Mutating a nanobody against a Microcella Hsp90 ATPase activator

The target was an Activator of Hsp90 ATPase 1 family protein from Microcella.

Target sequence: MGPQSSLTDMTDVSPSGFRSVRDIAATPERVWEVLTTPSAFATWFGTDDASIDQRDTVMFELAGAEANGCSLTLSQTGGGLDADGYAQAAAGWAGFVDVIERLAAG

Starting nanobody, numbered sequentially rather than by an antibody scheme: QVQLQESGGGLVQPGGSLRLSCAASGSNISGNIVGWYRQAPGKQREPVAISIPVNILIYAEPVKGRFTISRDNAQNKVYLQMNSLKPEDTAVYYCWLLRPSDDEASWGQGTQVTVSS

All structures and binding effects here were computed, not measured, and may be mistaken.

The first candidate carried N55T in the nanobody's CDR2 loop. N55 had hydrogen-bonded to the backbone of target Q54 and D56, while its own backbone paired with target V58. The mutation was predicted to impair binding. The nanobody could no longer be placed reliably, perhaps because the shorter, branched threonine could not reproduce the asparagine's hydrogen bonds.

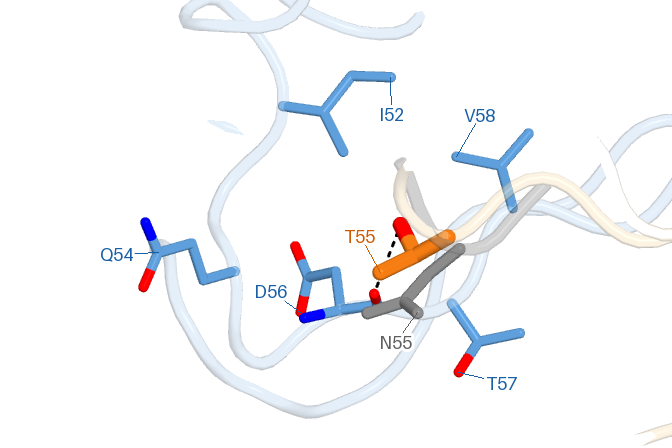
N55T beside target Q54, D56 and V58, with the old side chain gray, the new one orange and target residues blue. The close-ups each come from a single predicted structure, whose polar contacts are dashed; a bond that most other predictions lack is treated as absent in the text.

The next candidate combined N55G with L57V. Besides the bonds of N55, this involved L57, which lay against target T57 and made backbone hydrogen bonds with target V58 and F60. Predicted binding was impaired, and the starting design remained the current lead. Again no dependable structure emerged. Losing the asparagine was the common feature of both candidates, although L57V may have contributed.

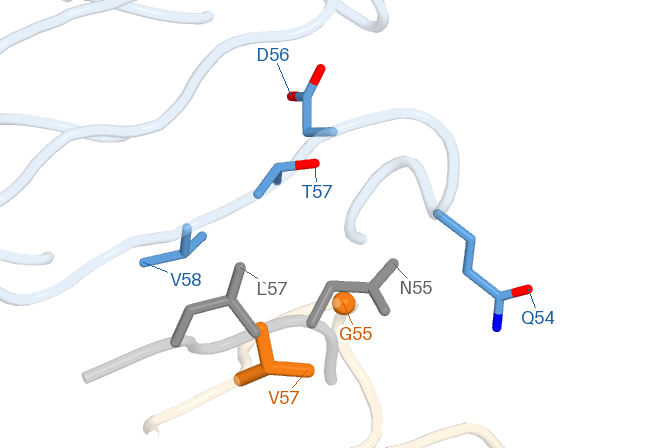
N55G and L57V near target Q54, D56, T57 and V58.

I56V removed a methyl group from a CDR2 residue nestled among target I52, V58, F60 and W93. This was predicted to improve binding, and the candidate became the current lead. The valine kept target V58 and F60 but lost I52 and W93, so the contacts did not explain the gain.

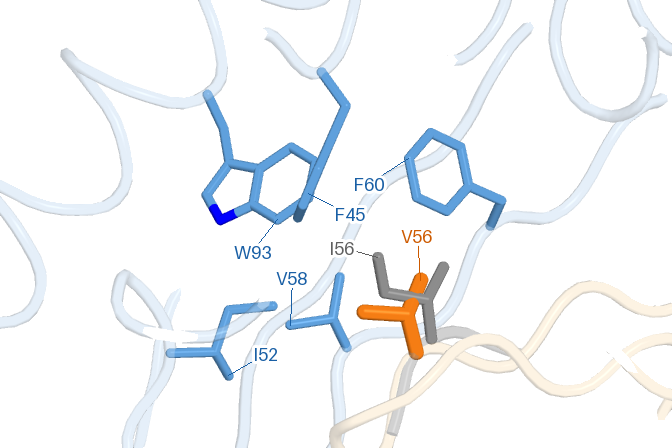
I56V among target I52, V58, F60 and W93.

I58V made the same trim farther along CDR2, where the isoleucine touched target W32, L35 and F60. It too was predicted to improve binding and was carried forward. The valine retained those partners and added target L62, while in CDR3, L98 reached target T36 and P100 reached target F41. The smaller side chain probably let the nanobody settle closer to this hydrophobic patch.

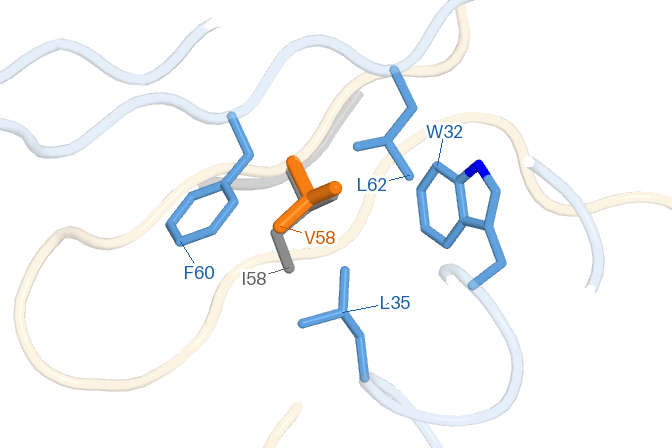
I58V with target W32, L35, F60 and L62.

V58I and Y59W were then tried together. Nanobody V58 had the contacts just described, and Y59 rested on target M59 while its backbone bonded to target F60 and L62. The pair was predicted to impair binding severely. I58 lost target L62, and W59 still touched target M59 but lacked the backbone bonds. Nanobody E61 also lost its backbone bond to target L62, and L98 left target T36. The added bulk may have pried apart the paired strands, though the two mutations could not be judged separately.

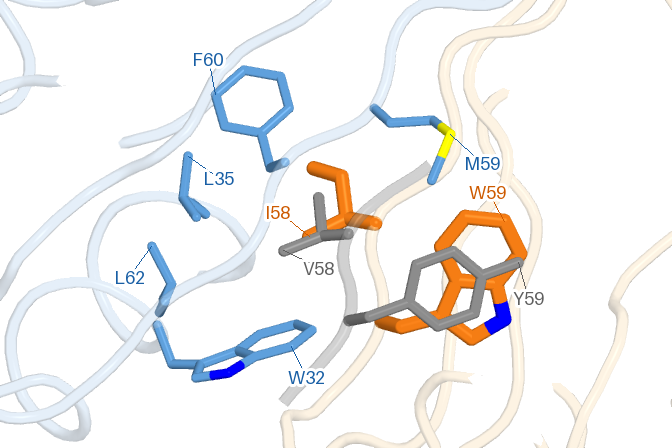
V58I and Y59W near target W32, L35, M59, F60 and L62.

In CDR1, I33M replaced an isoleucine that touched target F41. Binding was predicted to stay about the same, so the current lead was kept. The methionine reached target T36 as well as F41, but L98 lost target T36 and P100 lost target F41. The gain in one loop plausibly offset the losses in the other.

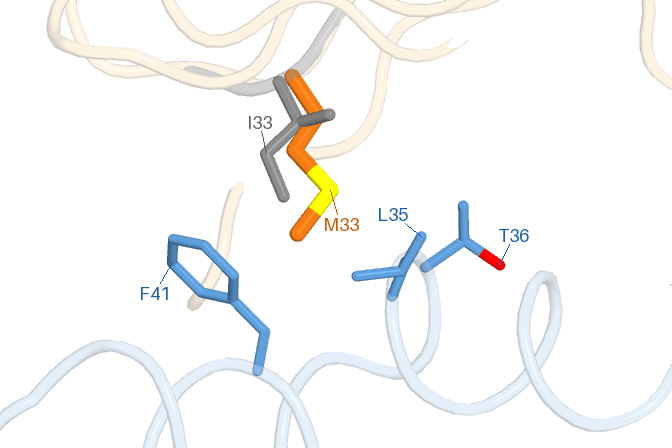
I33M beside target L35, T36 and F41.

Another candidate paired Y59V with L98R, changing the tyrosine over target M59 and the CDR3 leucine against target T36 and P38. The combination was predicted to impair binding. V59 preserved the tyrosine's contacts, including the backbone bonds, but R98 touched only target P38. Nanobody I52 also lost target W44, and P100 lost target F41. This thinner packing may have been the cause, but neither mutation could be singled out.

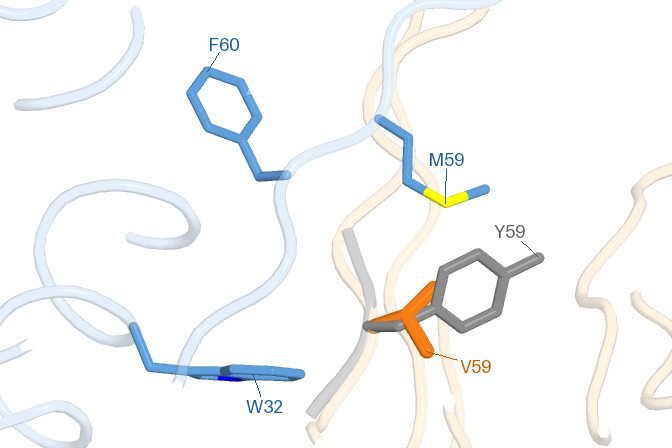
Y59V near target W32, M59 and F60.

Y59M, on its own, replaced the same tyrosine over target M59. It was predicted to leave binding essentially unchanged and was not adopted. The methionine kept that contact and the backbone bonds to target F60 and L62. L57 gained target M59, while L98 lost target T36. Apparently a long, flexible, nonpolar side chain could stand in for the aromatic ring.

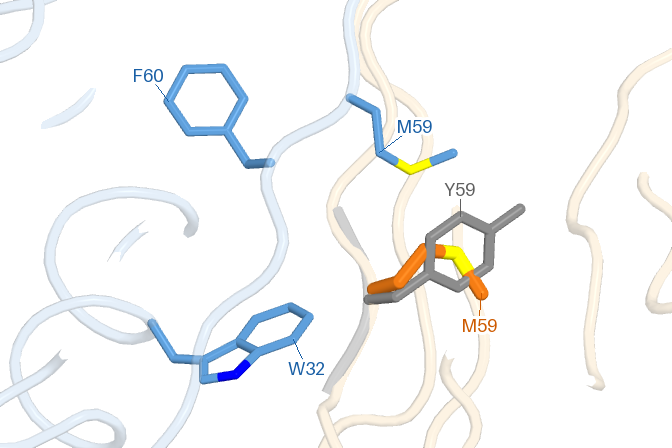
Y59M near target W32, M59 and F60.

L98Y put a ring in place of the leucine touching target T36 and P38. The prediction was that it would impair binding. The tyrosine kept only P38, and nanobody P100 drew away from target F41. A broad, rigid side chain may have kept CDR3 from lying close to the target.

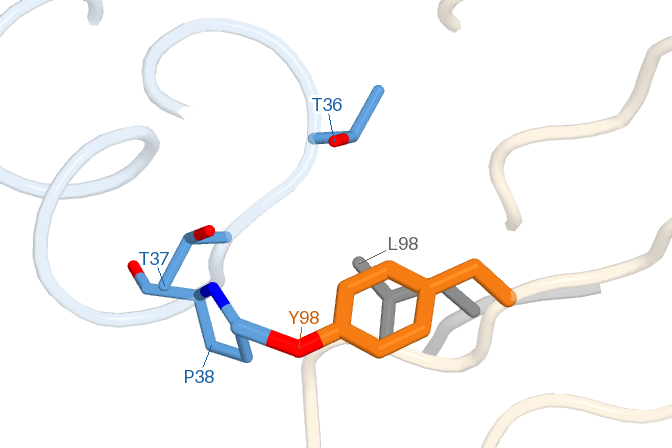
L98Y beside target T36, T37 and P38.

V56I was next combined with L98R. In the current lead, V56 touched target V58, F60 and W93, and L98 touched target T36 and P38. Together the mutations were predicted to improve binding, and both were carried forward. I56 regained target I52. R98 formed a salt bridge with target E33, hydrogen-bonded to T37 and lay along T37 and P38. Nanobody I33 shifted from target F41 to T36 and P38, and D103 met target T37, although nanobody I52 lost target W44 and P100 lost target F41.

Arginine can lay its long stem along a surface while its charged tip reaches an acid, which offered a plausible explanation. Yet it had made no such bridge alongside Y59V, and valine had earlier been favored at position 56. The benefit therefore belonged to the pair, and probably depended on the surrounding sequence.

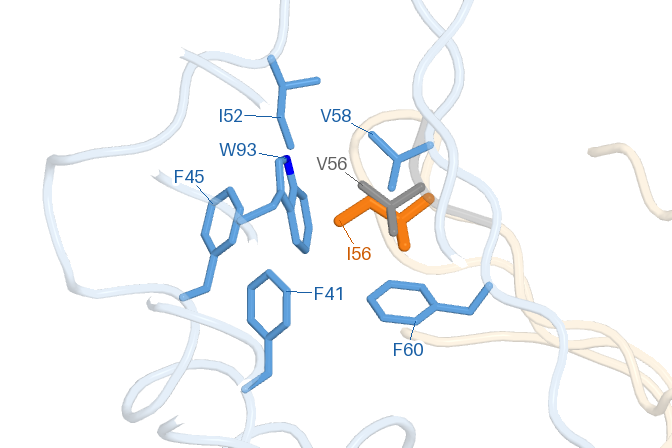
V56I among target F41, F45, I52, V58, F60 and W93.

D103G removed a CDR3 side chain from a position that touched target T37, P38 and S39 and hydrogen-bonded to both the backbone and side chain of S39. This was predicted to impair binding. The glycine only grazed target P38, and nanobody W96 lost target T36. Glycine allows extra backbone freedom, so a looser CDR3 may have mattered beyond the missing bonds.

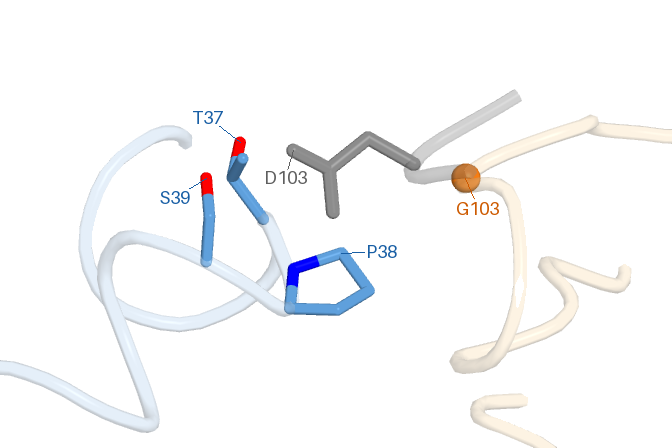
D103G near target T37, P38 and S39.

Y59S placed a small polar residue where the tyrosine covered target M59 and paired with the backbone of target F60 and L62. It was predicted to impair binding sharply. No trustworthy arrangement of the complex was found. Since methionine had been tolerated, the likely problem was too little nonpolar bulk to support the strand pairing.

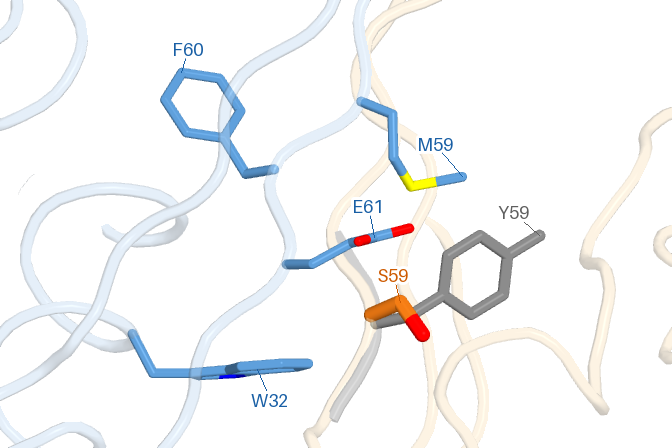
Y59S near target W32, M59, F60 and E61.

L57F and R98L changed the leucine against target T57 and the arginine engaging target E33, T37 and P38. This candidate was predicted to impair binding. F57 kept the leucine's contacts, whereas L98 held only target P38. Nanobody I33 also lost target T36 and P38, and D103 lost target T37. The losses clustered around position 98, which suggested that removing the arginine mattered, without clearing L57F.

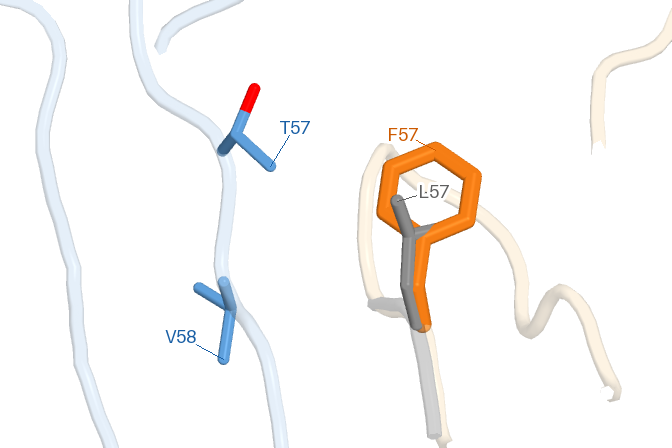
L57F beside target T57 and V58.

D103L returned to the aspartate that touched target T37 and P38 and bonded to S39. Predicted binding was about unchanged, and the current lead stayed. The leucine made no lasting contact with the target, and R98 lost its hydrogen bond to target T37. The aspartate's bonds thus seemed dispensable, which supported the idea that glycine had hurt by loosening the loop.

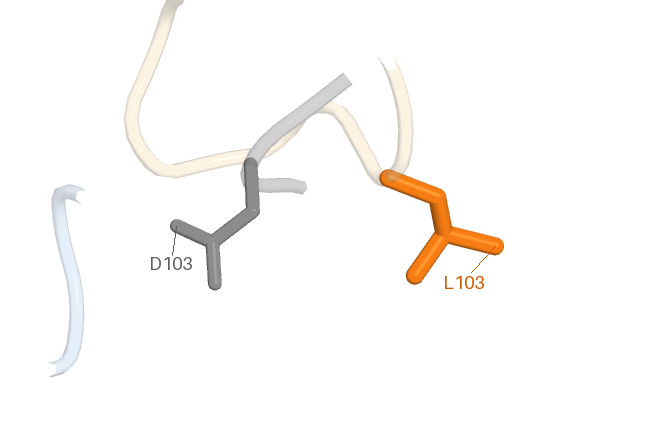
D103L, with the earlier nanobody overlaid on the new pose and no target residue near enough to be drawn.

I56W and V58M enlarged two CDR2 side chains. I56 had touched target I52, V58, F60 and W93, and nanobody V58 had touched target W32, L35, F60 and L62. The pair was predicted to impair binding. W56 added target F41, W44 and F45, and M58 exchanged target L62 for T36. However, nanobody I33 and R98 both lost target P38, and W96 lost target T36. Extra bulk in the center may have lifted the neighboring loops, so a residue with more contacts did not mean a better interface.

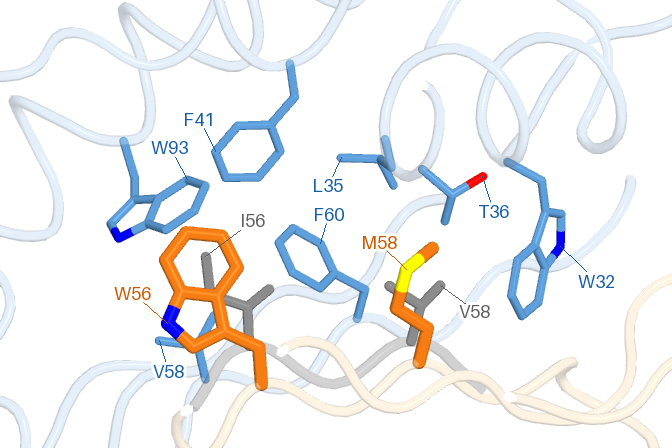
I56W and V58M among target W32, L35, T36, F41, V58, F60 and W93.

I33M was then tried on the current lead, in which I33 touched target T36 and P38 rather than F41. This time it was predicted to improve binding, and it was kept. The methionine held both contacts and extended to target F41, with no losses elsewhere. Its reach probably paid off because it no longer competed with CDR3 contacts, showing how a neutral mutation can become useful in a new background.

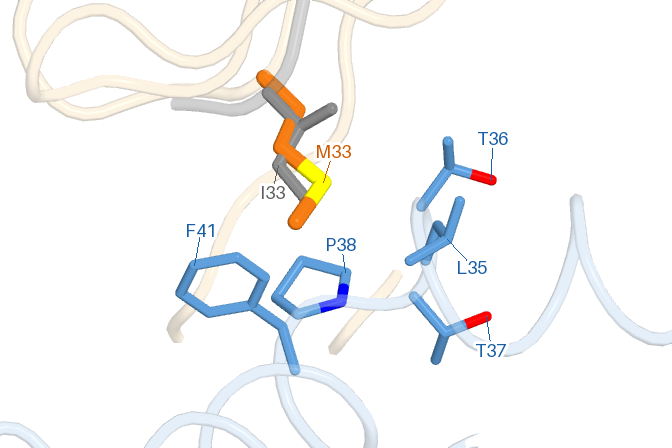
I33M beside target T36, T37, P38 and F41.

P53R and P100V replaced two prolines. P53 in CDR2 had no stable target contact, and P100 in CDR3 only brushed target P38. The candidate was predicted to improve binding and became the current lead. R53 lay against target F41 and formed a salt bridge with target D49, V100 settled onto target P38, and nanobody I52 gained target L35. Both underused positions now had partners, which likely explained the gain, though their separate shares were unknown.

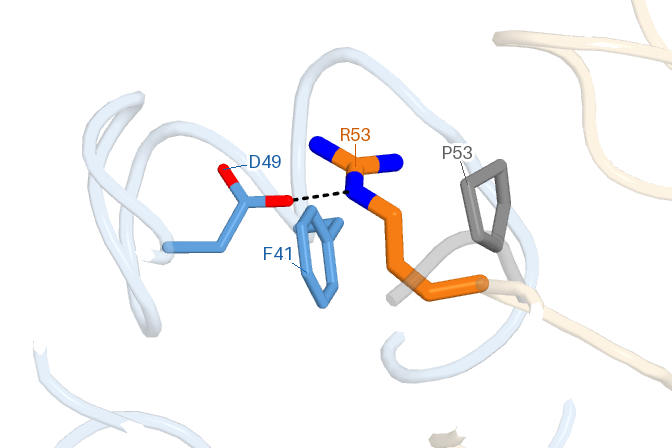
P53R with target F41 and D49.

That candidate was the best overall, with a confidently modelled interface and far better predicted binding than the start. It carried I33M, P53R, I58V, L98R and P100V, with position 56 back at isoleucine.

Final nanobody: QVQLQESGGGLVQPGGSLRLSCAASGSNISGNMVGWYRQAPGKQREPVAISIRVNILVYAEPVKGRFTISRDNAQNKVYLQMNSLKPEDTAVYYCWLRRVSDDEASWGQGTQVTVSS

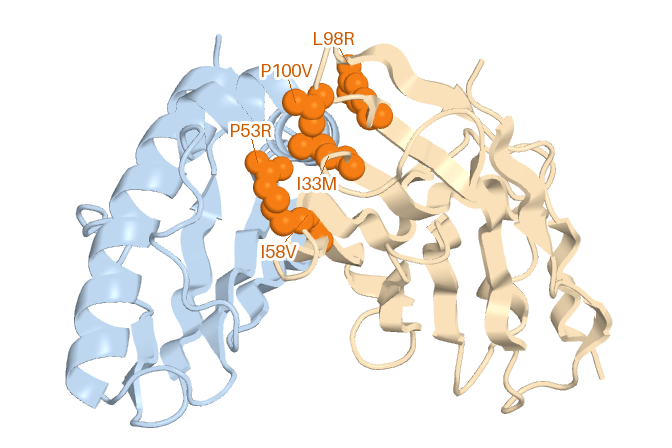
The final complex, with the target pale blue, the nanobody pale orange and side chains that differ from the start as orange spheres.

For this target, the predictions favored a CDR2 that paired backbone to backbone with the strand from target V58 to L62, through nanobody positions 55, 57 and 59 and framework E61. They favored keeping asparagine at 55 and leucine at 57, with tyrosine or methionine at 59 to cover target M59. Modest aliphatic side chains, isoleucine or valine at 56 and valine at 58, suited the hydrophobic surface around target W32, L35, V58 and F60. Nanobody P47, I50 and I52 completed the cover over target W32, L35 and F41.

Around that core, the predictions favored methionine at 33 spanning target T36 to F41, in a background with arginine at 98 reaching target E33 and T37. Arginine at 53, facing target D49, and valine at 100, on target P38, were favored as a pair. Position 103 accepted aspartate or leucine. The changes to avoid were replacing N55, serine at 59, tyrosine at 98 and glycine at 103, along with the combinations that crowded positions 56, 58 and 59 with larger side chains.